Reshaping a minibinder against protein-L-isoaspartate O-methyltransferase

The starting design was a 63-residue helical minibinder that lay against protein-L-isoaspartate O-methyltransferase from Pseudomonadota, mainly through its first two helices and the loop between them. All structures and binding verdicts here were computed, and none was tested by experiment.

Target: MNIEKARFNMVEQQIRPWDVLDLDVLELLFVVKREAFVPAEYQSLAFADTEIPLPGDEHMLSPKMEARILQEVAVKKHENVLEIGAGSGYMAALLAYKARHVTTVEIDPALKEMAARNLAAFGVANVDVELGNGAQGWPGAAGNAQYDVIVMSGSLPVLPDSVLQQLKVGGRLFAIVGEAPVMSAQIITRVSDTAYSSAKIFETSVKALRGALTPSQFKF

Starting design: MSIVDFFVLKVKYHDFTDEELELVFSILLKQHGYNLSEEEYDKLFEEFRKIAKKYMKERKKKE

Predicted structure:
């Protein structure tokens, strides 16, 4: 396989047509080598429009989903980012190239080790990979951490208020909210101490984050 | 759009061997929740493989 030809075809024929228009995002996909984060048994599929399997019945998000998330949260180099669901570490690497610092939280110890190993091997220094359940947020050692950007790298039936409260004013959160077969990908912005705005950006279906709260029983 | 047409869109710009095409086909079936009989699998995979290989041949002619 000609890796650079396959990468070019992924970007130009698979990702760009899916409304990924930011040139800095598209250029970054040539710098942060996706195959460095793909398990050895799936290396030949690194650039396919699919969710690559990971240990524990988990999956990488598809390449176009990762690129679209990166575009929509619009990370700036002074900003601190929280990611929930490290997976292979690839999304954390993309975020880290644009951010001041990334904290990525992974509930599965094997995936936490994989993400840390992949990030270290790729030379990504401004990422901390934490073991734990981040589906309700990640308050840090002092219990009061705030983030400019939060990325939920799996779906949630309901987005907890505790996660929203960890956004700084002006901060953006990406989440895929709902249940199969159709979920809503949303950007939520904290516009003041007490107010949030949300925008649906597309519909999709992805595996739920482990540790996410199920909705309390719905009436009807 | 057929299941085969949809899956071909996922691979049509890549040069895959038959073994790689079957691997990605099986991943896509699981990802989208399809449960196929053995006869359905054989029929749909052969159609998928044939179309994917056609795209690869056409790209190589232009290179």
């Amino acid at each position: 396989m000609n890796i650079e030809k396959a990468r070019f075809n992924m970007v130009e024929q698979q990702i760009r047509p899916w409304d990924v228009l930011d040139l800095d995002v598209l250029e970054l996909l040539f710098v942060v080598k996706r195959e460095a984060f793909v398990p050895a048994e799936y290396q030949s599929l690194a650039f396919a429009d699919t969710e690559i399997p990971l240990p524990g019945d988990e999956h990488m998000l598809s390449p176009k989903m990762e690129a679209r998330i990166l575009q929509e949260v619009a990370v700036k180099k002074h900003e601190n980012v929280l990611e929930i669901g490290a997976g292979s570490g690839y999304m954390a690497a993309l975020l880290a190239y644009k951010a001041r610092h990334v904290t990525t939280v992974e509930i599965d110890p094997a995936l936490k080790e994989m993400a840390a190993r992949n990030l270290a091997a790729f030379g990504v220094a401004n990422v901390d990979v934490e073991l734990g359940n981040g589906a309700q947020g990640w308050p840090g050692a002092a219990g009061n951490a705030q983030y400019d950007v939060i990325v939920m790298s799996g779906s949630l039936p309901v987005l907890p208020d505790s996660v929203l409260q960890q956004l700084k004013v002006g901060g953006r959160l990406f989440a895929i909210v709902g249940e199969a077969p159709v979920m809503s990908a949303q950007i939520i912005t904290r516009v003041s101490d007490t107010a949030y705005s949300s925008a649906k950006i597309f519909e999709t279906s992805v595996k739920a984050l482990r540790g996410a709260l199920t909705p309390s029983q719905f009436k009807f | 759009m057929s299941i085969v047409d949809f899956f071909v869109l996922k691979v049509k710009y890549h040069d895959f061997t038959d073994e790689e095409l079957e691997l990605v086909f099986s991943i896509l079936l699981k990802q989208h929740g399809y449960n196929l009989s053995e006869e359905e699998y054989d029929k749909l995979f052969e159609e998928f493989r044939k179309i994917a290989k056609k795209y690869m041949k056409e790209r190589k002619k232009k290179e």

The binder's first helix met target Asp49, and its loop reached target Asn9, Gln13, Leu45 and Phe47. Its second helix followed a target loop from Tyr42 to Asp57. The starting design served as the first running best, and every substitution below is in the binder.

The first mutant was Lys10Gln + Tyr13Phe. Lys10 had a salt bridge and a backbone hydrogen bond with target Asp49, though it lay near the like-charged target Lys64. Tyr13 packed on target Gln13 and bonded through its backbone to target Asn9. This was a far poorer predicted binder, with no reliable placement to show which substitution was responsible.

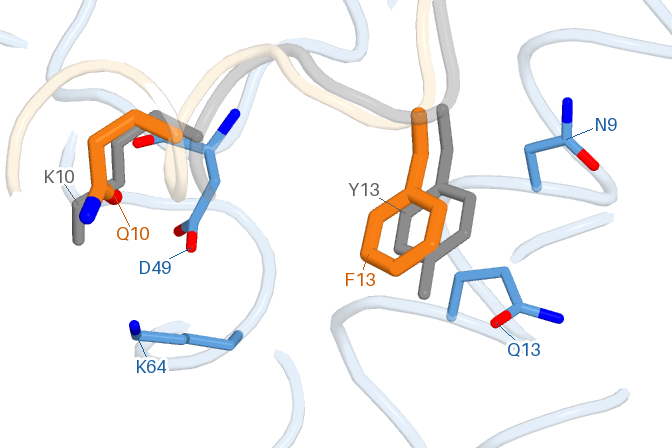
Lys10Gln + Tyr13Phe near target Asn9, Gln13, Asp49 and Lys64, with old side chains gray, new ones orange and target residues blue. Here and below, any dashes link polar atoms that lie close in one sampled model; the text goes by what most predictions agree on, which may be fewer bonds.

Lys10His + Glu20Asp changed the same lysine and shortened a glutamate resting on target Ser44. Predicted binding was about the same, so the starting design stayed. His10 only packed on target Asp49, while Asp20 hydrogen-bonded to target Ser44 and touched Leu45. Gains and losses may have cancelled.

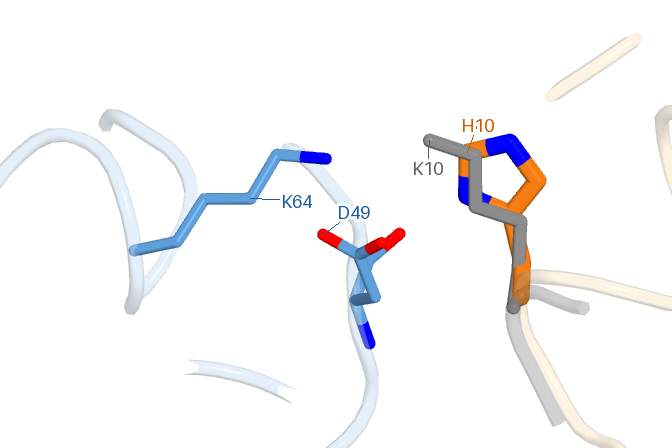
Lys10His beside target Asp49 and Lys64.

Next came Asp15Met + Phe16Tyr + Glu20Met + Leu23Ile. Asp15 grazed target Lys5, Glu20 met target Ser44, and Phe16 and Leu23 covered target Leu45, with Leu23 also on target Tyr42. The result was a much poorer predicted binder that could not be docked with confidence, perhaps because so much changed around one hydrophobic patch.

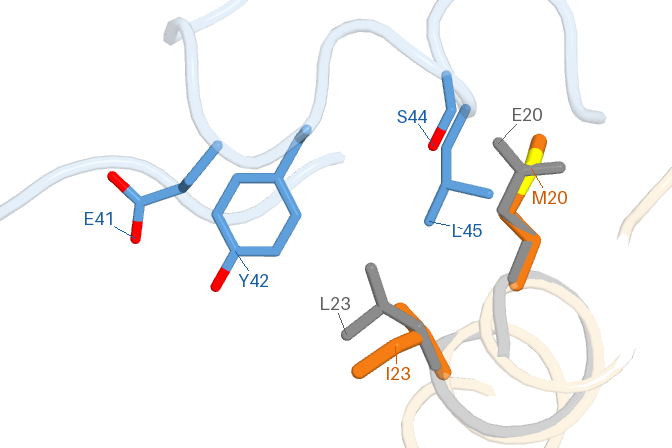
Leu23Ile + Glu20Met overlaid on the earlier pose, near target Glu41, Tyr42, Ser44 and Leu45.

Lys10Arg + Leu28Glu + Lys30Gln + Gln31Glu altered the partners of target Asp49 and Asp57, Lys10 and Lys30. Leu28 brushed target Asp49 and Thr50, and Gln31 bonded to target Thr50 and packed on Glu51. It was a far poorer predicted binder, without a dependable pose. The added carboxylates were plausibly repelled by this acidic loop.

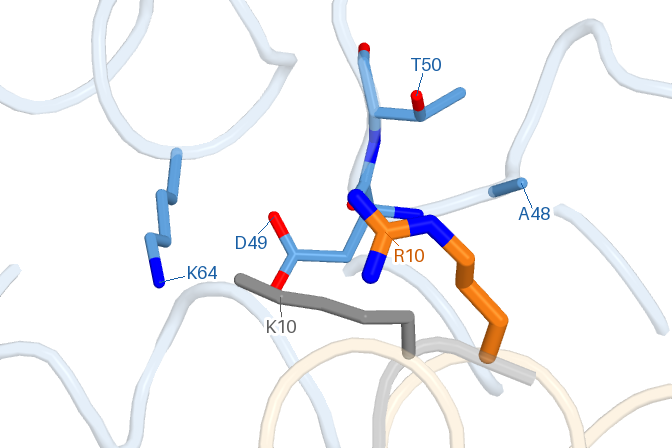
Lys10Arg overlaid on the earlier pose, near target Ala48, Asp49, Thr50 and Lys64.

Lys10Tyr + Tyr13Trp + Gln31Ser replaced residues touching target Asp49, Gln13 and Thr50, respectively. This too was a much poorer predicted binder. Its position was uncertain, so contacts could not explain the drop.

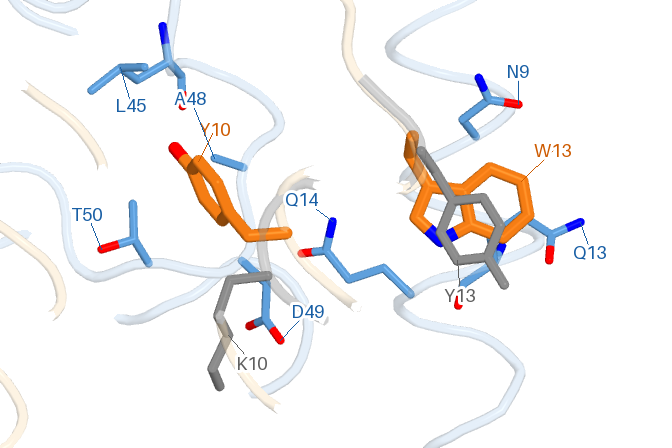
Lys10Tyr + Tyr13Trp overlaid on the earlier pose, near target Asn9, Gln13, Asp49 and neighbours.

In Tyr13Met + His14Ile + Glu63Ser, Tyr13 had lain on target Gln13, His14 had hydrogen-bonded to the backbone of target Phe47, and Glu63 had paired with target Lys5. The mutant was a poorer predicted binder. Met13 still reached target Gln13, but Ile14 merely packed on target Ala48 and Ser63 held nothing steadily. The lost polar links probably mattered.

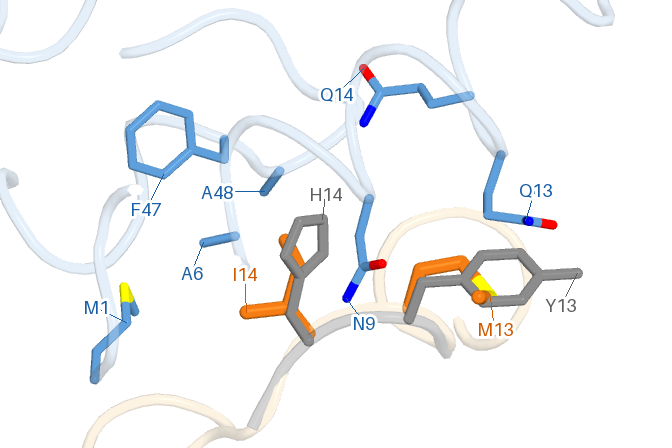
His14Ile + Tyr13Met near target Asn9, Gln13, Phe47 and Ala48.

Val24Phe + Gln31Lys enlarged a valine on target Leu45 and put a charge on the residue beside target Thr50 and Glu51. A far poorer predicted binder resulted, with no settled pose. The phenyl ring may have been too bulky, though the lysine could also have contributed.

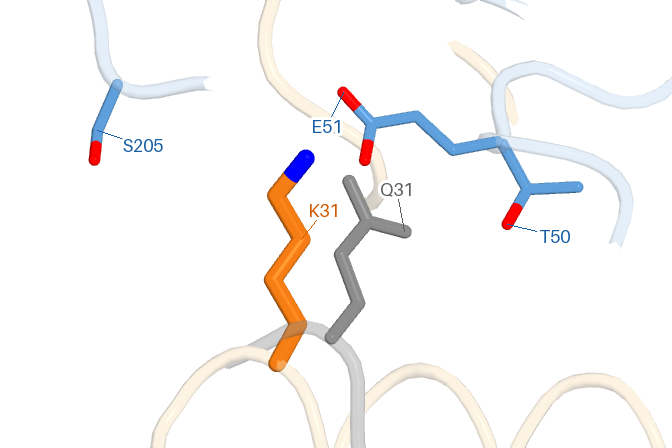
Gln31Lys overlaid on the earlier pose, near target Thr50, Glu51 and Ser205.

Lys10Ser + Glu20Gln + Leu28Phe + Glu63Asp changed the salt-bridge partners of target Asp49 and Lys5, the contact with target Ser44 and a leucine skimming target Thr50. It was a much poorer predicted binder, and its unreliable placement left the cause open.

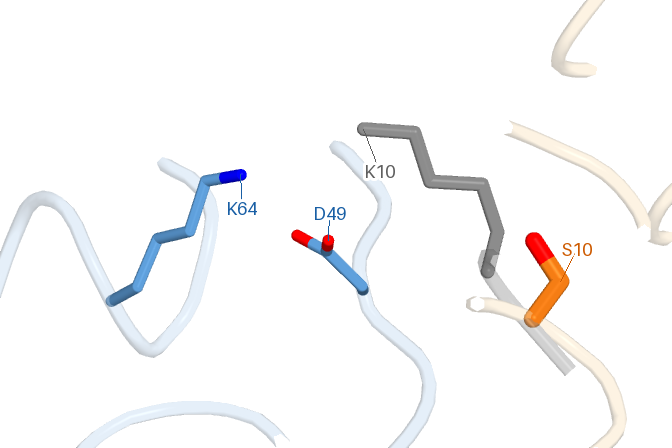
Lys10Ser overlaid on the earlier pose, beside target Asp49 and Lys64.

Tyr13Trp + His14Gln + Glu20Asp revisited the residues on target Gln13, Phe47 and Ser44. This was a better predicted binder and became the running best. Trp13 kept the tyrosine's contacts, Asp20 bonded to target Ser44, and Gln14 bonded to the backbones of both target Ala6 and Phe47. A flexible amide bridging two target segments was a plausible advantage, although no mutant isolated it.

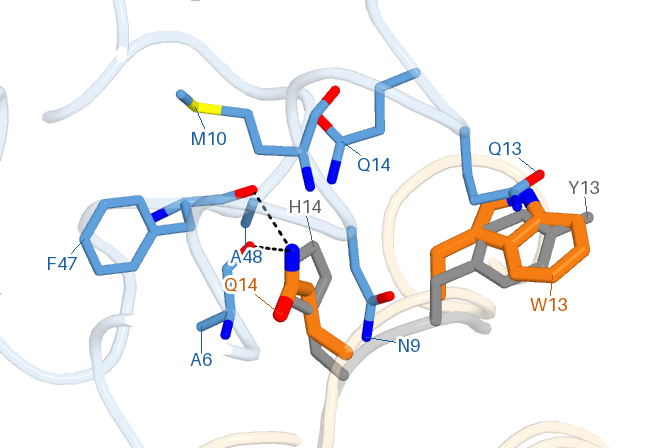
His14Gln + Tyr13Trp near target Ala6, Asn9, Gln13 and Phe47.

Trp13Ser + Phe16His removed the indole from target Gln13 and made the ring on target Leu45 polar. The pair gave a poorer predicted binder. Ser13 found hydrogen bonds to target Gln14 and Phe47, but His16 hardly reached target Leu45, and the binder's Gln14 let go of target Ala6. The new bonds apparently did not repay the lost packing.

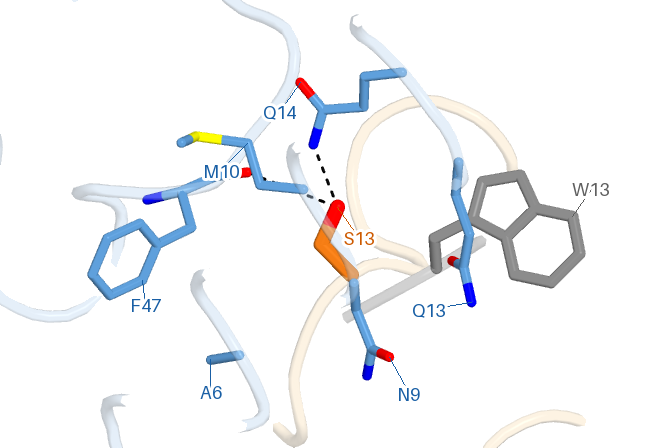
Trp13Ser near target Asn9, Met10, Gln13, Gln14 and Phe47.

Phe16Glu + Leu23Gln + Gln31Met + Arg59His replaced Phe16 and Leu23 on target Leu45, Gln31 on target Thr50, and an arginine grazing target Asn9. This was a far poorer predicted binder with no trustworthy pose. A carboxylate against leucine was one likely liability.

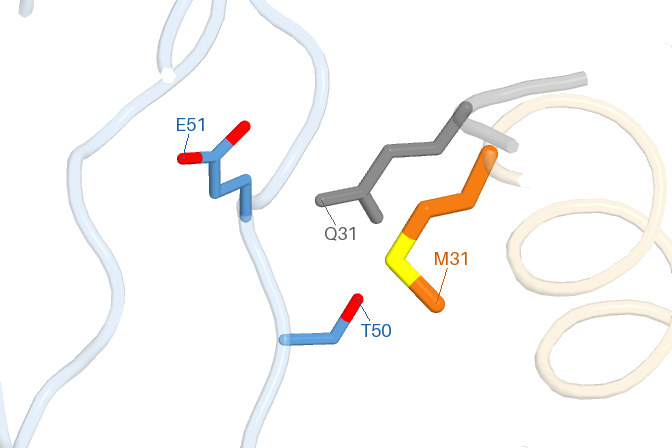
Gln31Met overlaid on the earlier pose, beside target Thr50 and Glu51.

Lys10His + Phe16Leu + Leu23Lys + Ile51Leu changed the partner of target Asp49, the same two residues on target Leu45, and an isoleucine with no steady target contact. It proved a better predicted binder and took over as the running best. His10 kept the backbone bond to target Asp49 without the salt bridge or the like-charge pairing with target Lys64. Leu16 still covered target Leu45, and Lys23 retained the old packing while bonding to the backbone of target Glu41, although Gln31 lost its bond to target Thr50. Lysine's long stem and charged tip may suit the edge of a hydrophobic patch, but the credit could not be divided.

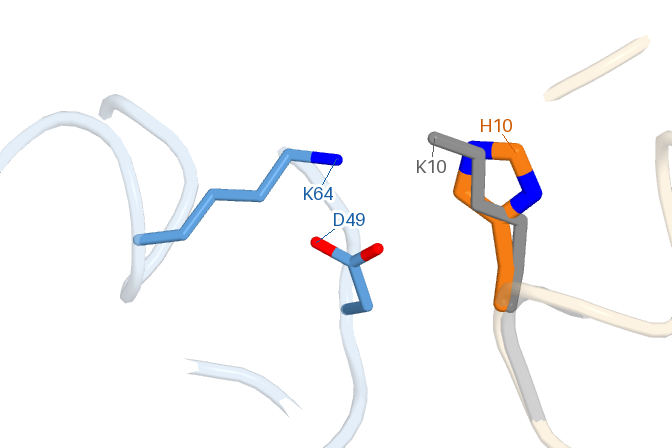
Lys10His beside target Asp49 and Lys64.

Val24Leu + Tyr55His lengthened the valine on target Leu45 and changed a tyrosine that made no lasting target contact. The outcome was a poorer predicted binder. Leu24 also reached target Thr50, but Trp13 and the binder's Gln14 both lost contacts with target Gln14. The extra bulk may have shifted the binder, or His55 may have affected its fold.

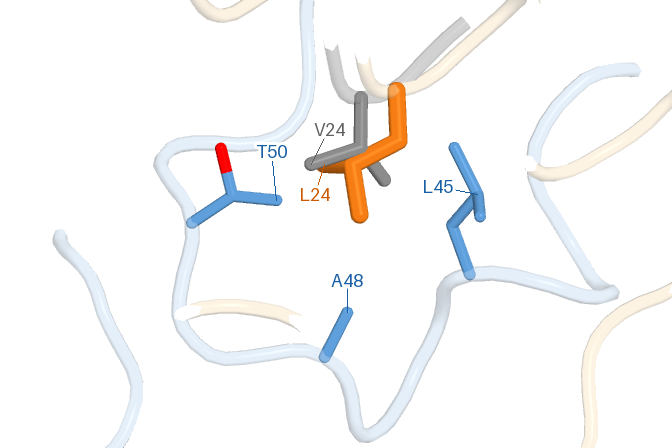
Val24Leu near target Leu45, Ala48 and Thr50.

In Trp13Tyr + Leu16Tyr + Asp20Glu, the old residues had touched target Gln13 and Gln14, Leu45, and Ser44, respectively. This was a far poorer predicted binder. Much of the local contact survived, yet His10 lost its backbone bond to target Asp49, and the binder's Gln14 lost its bonds to target Phe47 and Gln14. Larger side chains at 16 and 20 may have displaced the loop.

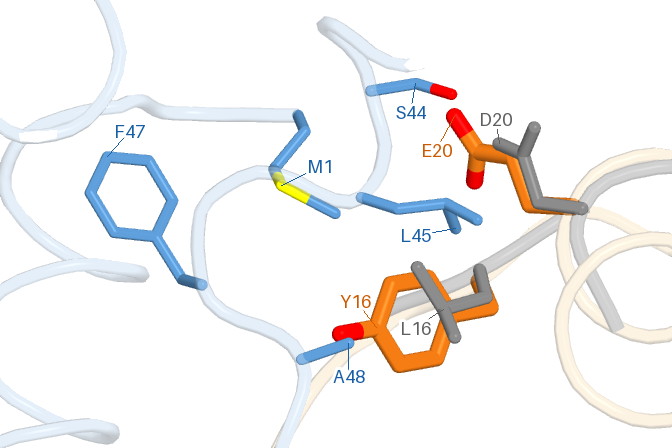
Leu16Tyr + Asp20Glu near target Met1, Ser44, Leu45 and Phe47.

Val24Ala + His32Tyr trimmed the valine on target Leu45 and replaced a histidine lacking steady target contact. The mutant was a better predicted binder and was carried forward. Ala24 still touched target Leu45, Ile27 regained target Tyr42, Leu28 packed on target Thr50, and Gln31 bonded to the backbone of target Glu51, while Asp20 and Lys23 lost packing. Alanine probably let the helix settle closer, though Tyr32 could have helped indirectly.

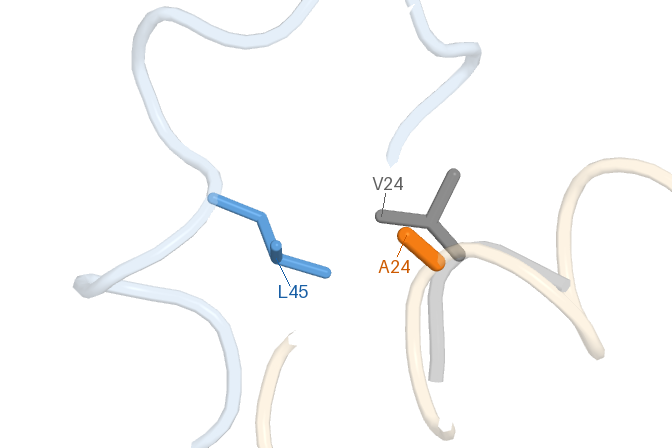
Val24Ala beside target Leu45.

Gln14Leu + Lys30Ala + Gln31His + Glu63Lys replaced the residues bonded to the backbones of target Ala6, Phe47 and Glu51, along with the partners of target Asp57 and Lys5. It was a much poorer predicted binder. Leu14 packed without hydrogen bonding, His31 made only glancing contact, and both salt bridges vanished. Extra contacts from Trp13 seemingly could not compensate.

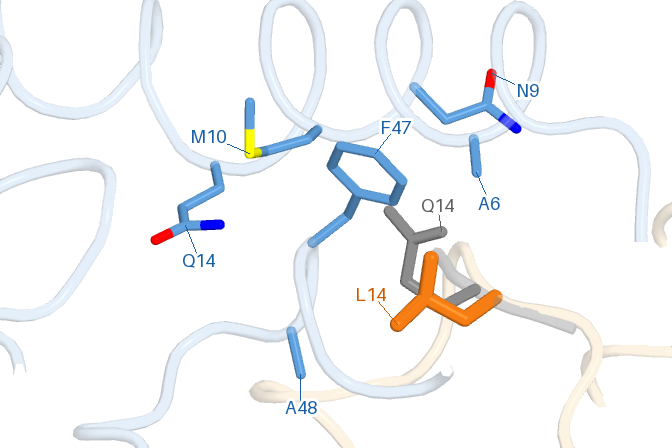
Gln14Leu near target Ala6, Gln14, Phe47 and Ala48.

Asp20Tyr + Ile27Gln + Lys30Glu + Arg59Ser altered the residues on target Ser44, Tyr42 and Pro53, and Asp57, plus the arginine near target Asn9. A far poorer predicted binder emerged, with no credible placement. Charge reversal opposite target Asp57 and lost hydrophobic packing were both plausible causes.

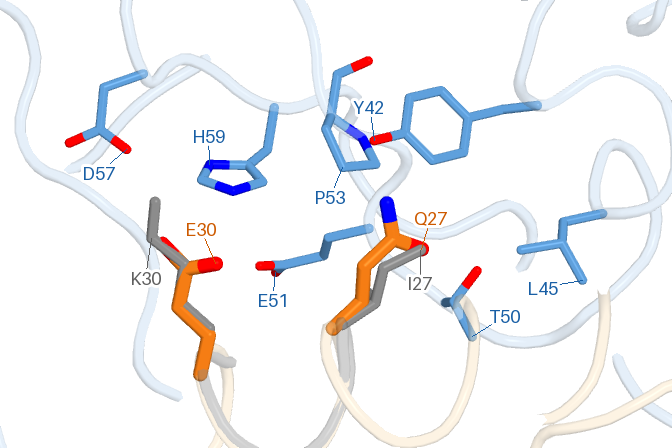
Ile27Gln + Lys30Glu overlaid on the earlier pose, near target Tyr42, Pro53 and Asp57.

Trp13Phe + Ala24Glu + Leu28Tyr + Gln31His changed residues resting on target Gln13, Leu45, Thr50 and Glu51, respectively. This was a far poorer predicted binder and found no consistent pose. Glu24 may have brought both bulk and charge to a tight nonpolar spot.

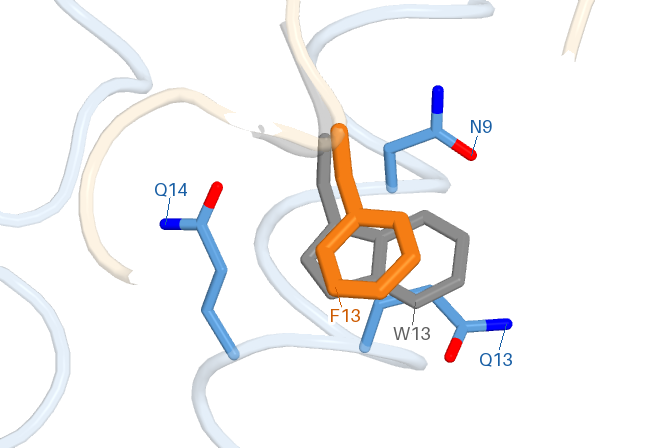
Trp13Phe overlaid on the earlier pose, near target Asn9, Gln13 and Gln14.

The best design overall was therefore Lys10His + Tyr13Trp + His14Gln + Phe16Leu + Glu20Asp + Leu23Lys + Val24Ala + His32Tyr + Ile51Leu. It was a far better predicted binder than the start, with a confidently modelled interface.

Final design: MSIVDFFVLHVKWQDLTDEDLEKAFSILLKQYGYNLSEEEYDKLFEEFRKLAKKYMKERKKKE

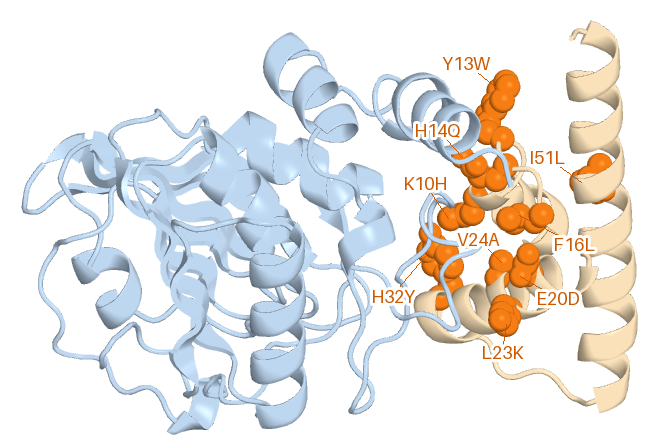
The final complex, with the target pale blue, the binder pale orange and side chains that differ from the start as orange spheres.

Because substitutions came in groups, the lessons for single positions remain inferences. In the binder's loop, the predictions favored tryptophan at 13 against target Gln13 and Gln14, and a hydrogen-bonding glutamine at 14 between target Ala6 and Phe47. Histidine or lysine at 10 sat well against target Asp49. Around target Leu45, they favored a nonpolar leucine at 16 and a small alanine at 24, flanked by Asp20 bonding to target Ser44 and Lys23 reaching the backbone of target Glu41.

Farther along, the preferred design had hydrophobic Ile27 on target Tyr42 and Pro53, Leu28 on target Thr50, and Gln31 on target Glu51. It paired Lys30 with target Asp57, and Asp15 and Glu63 with target Lys5. The predictions argued against bulk at 24, polar residues at 16, aliphatic residues at 14, replacing Gln31, and new negative charge facing the target's acidic stretch from Asp49 to Asp57.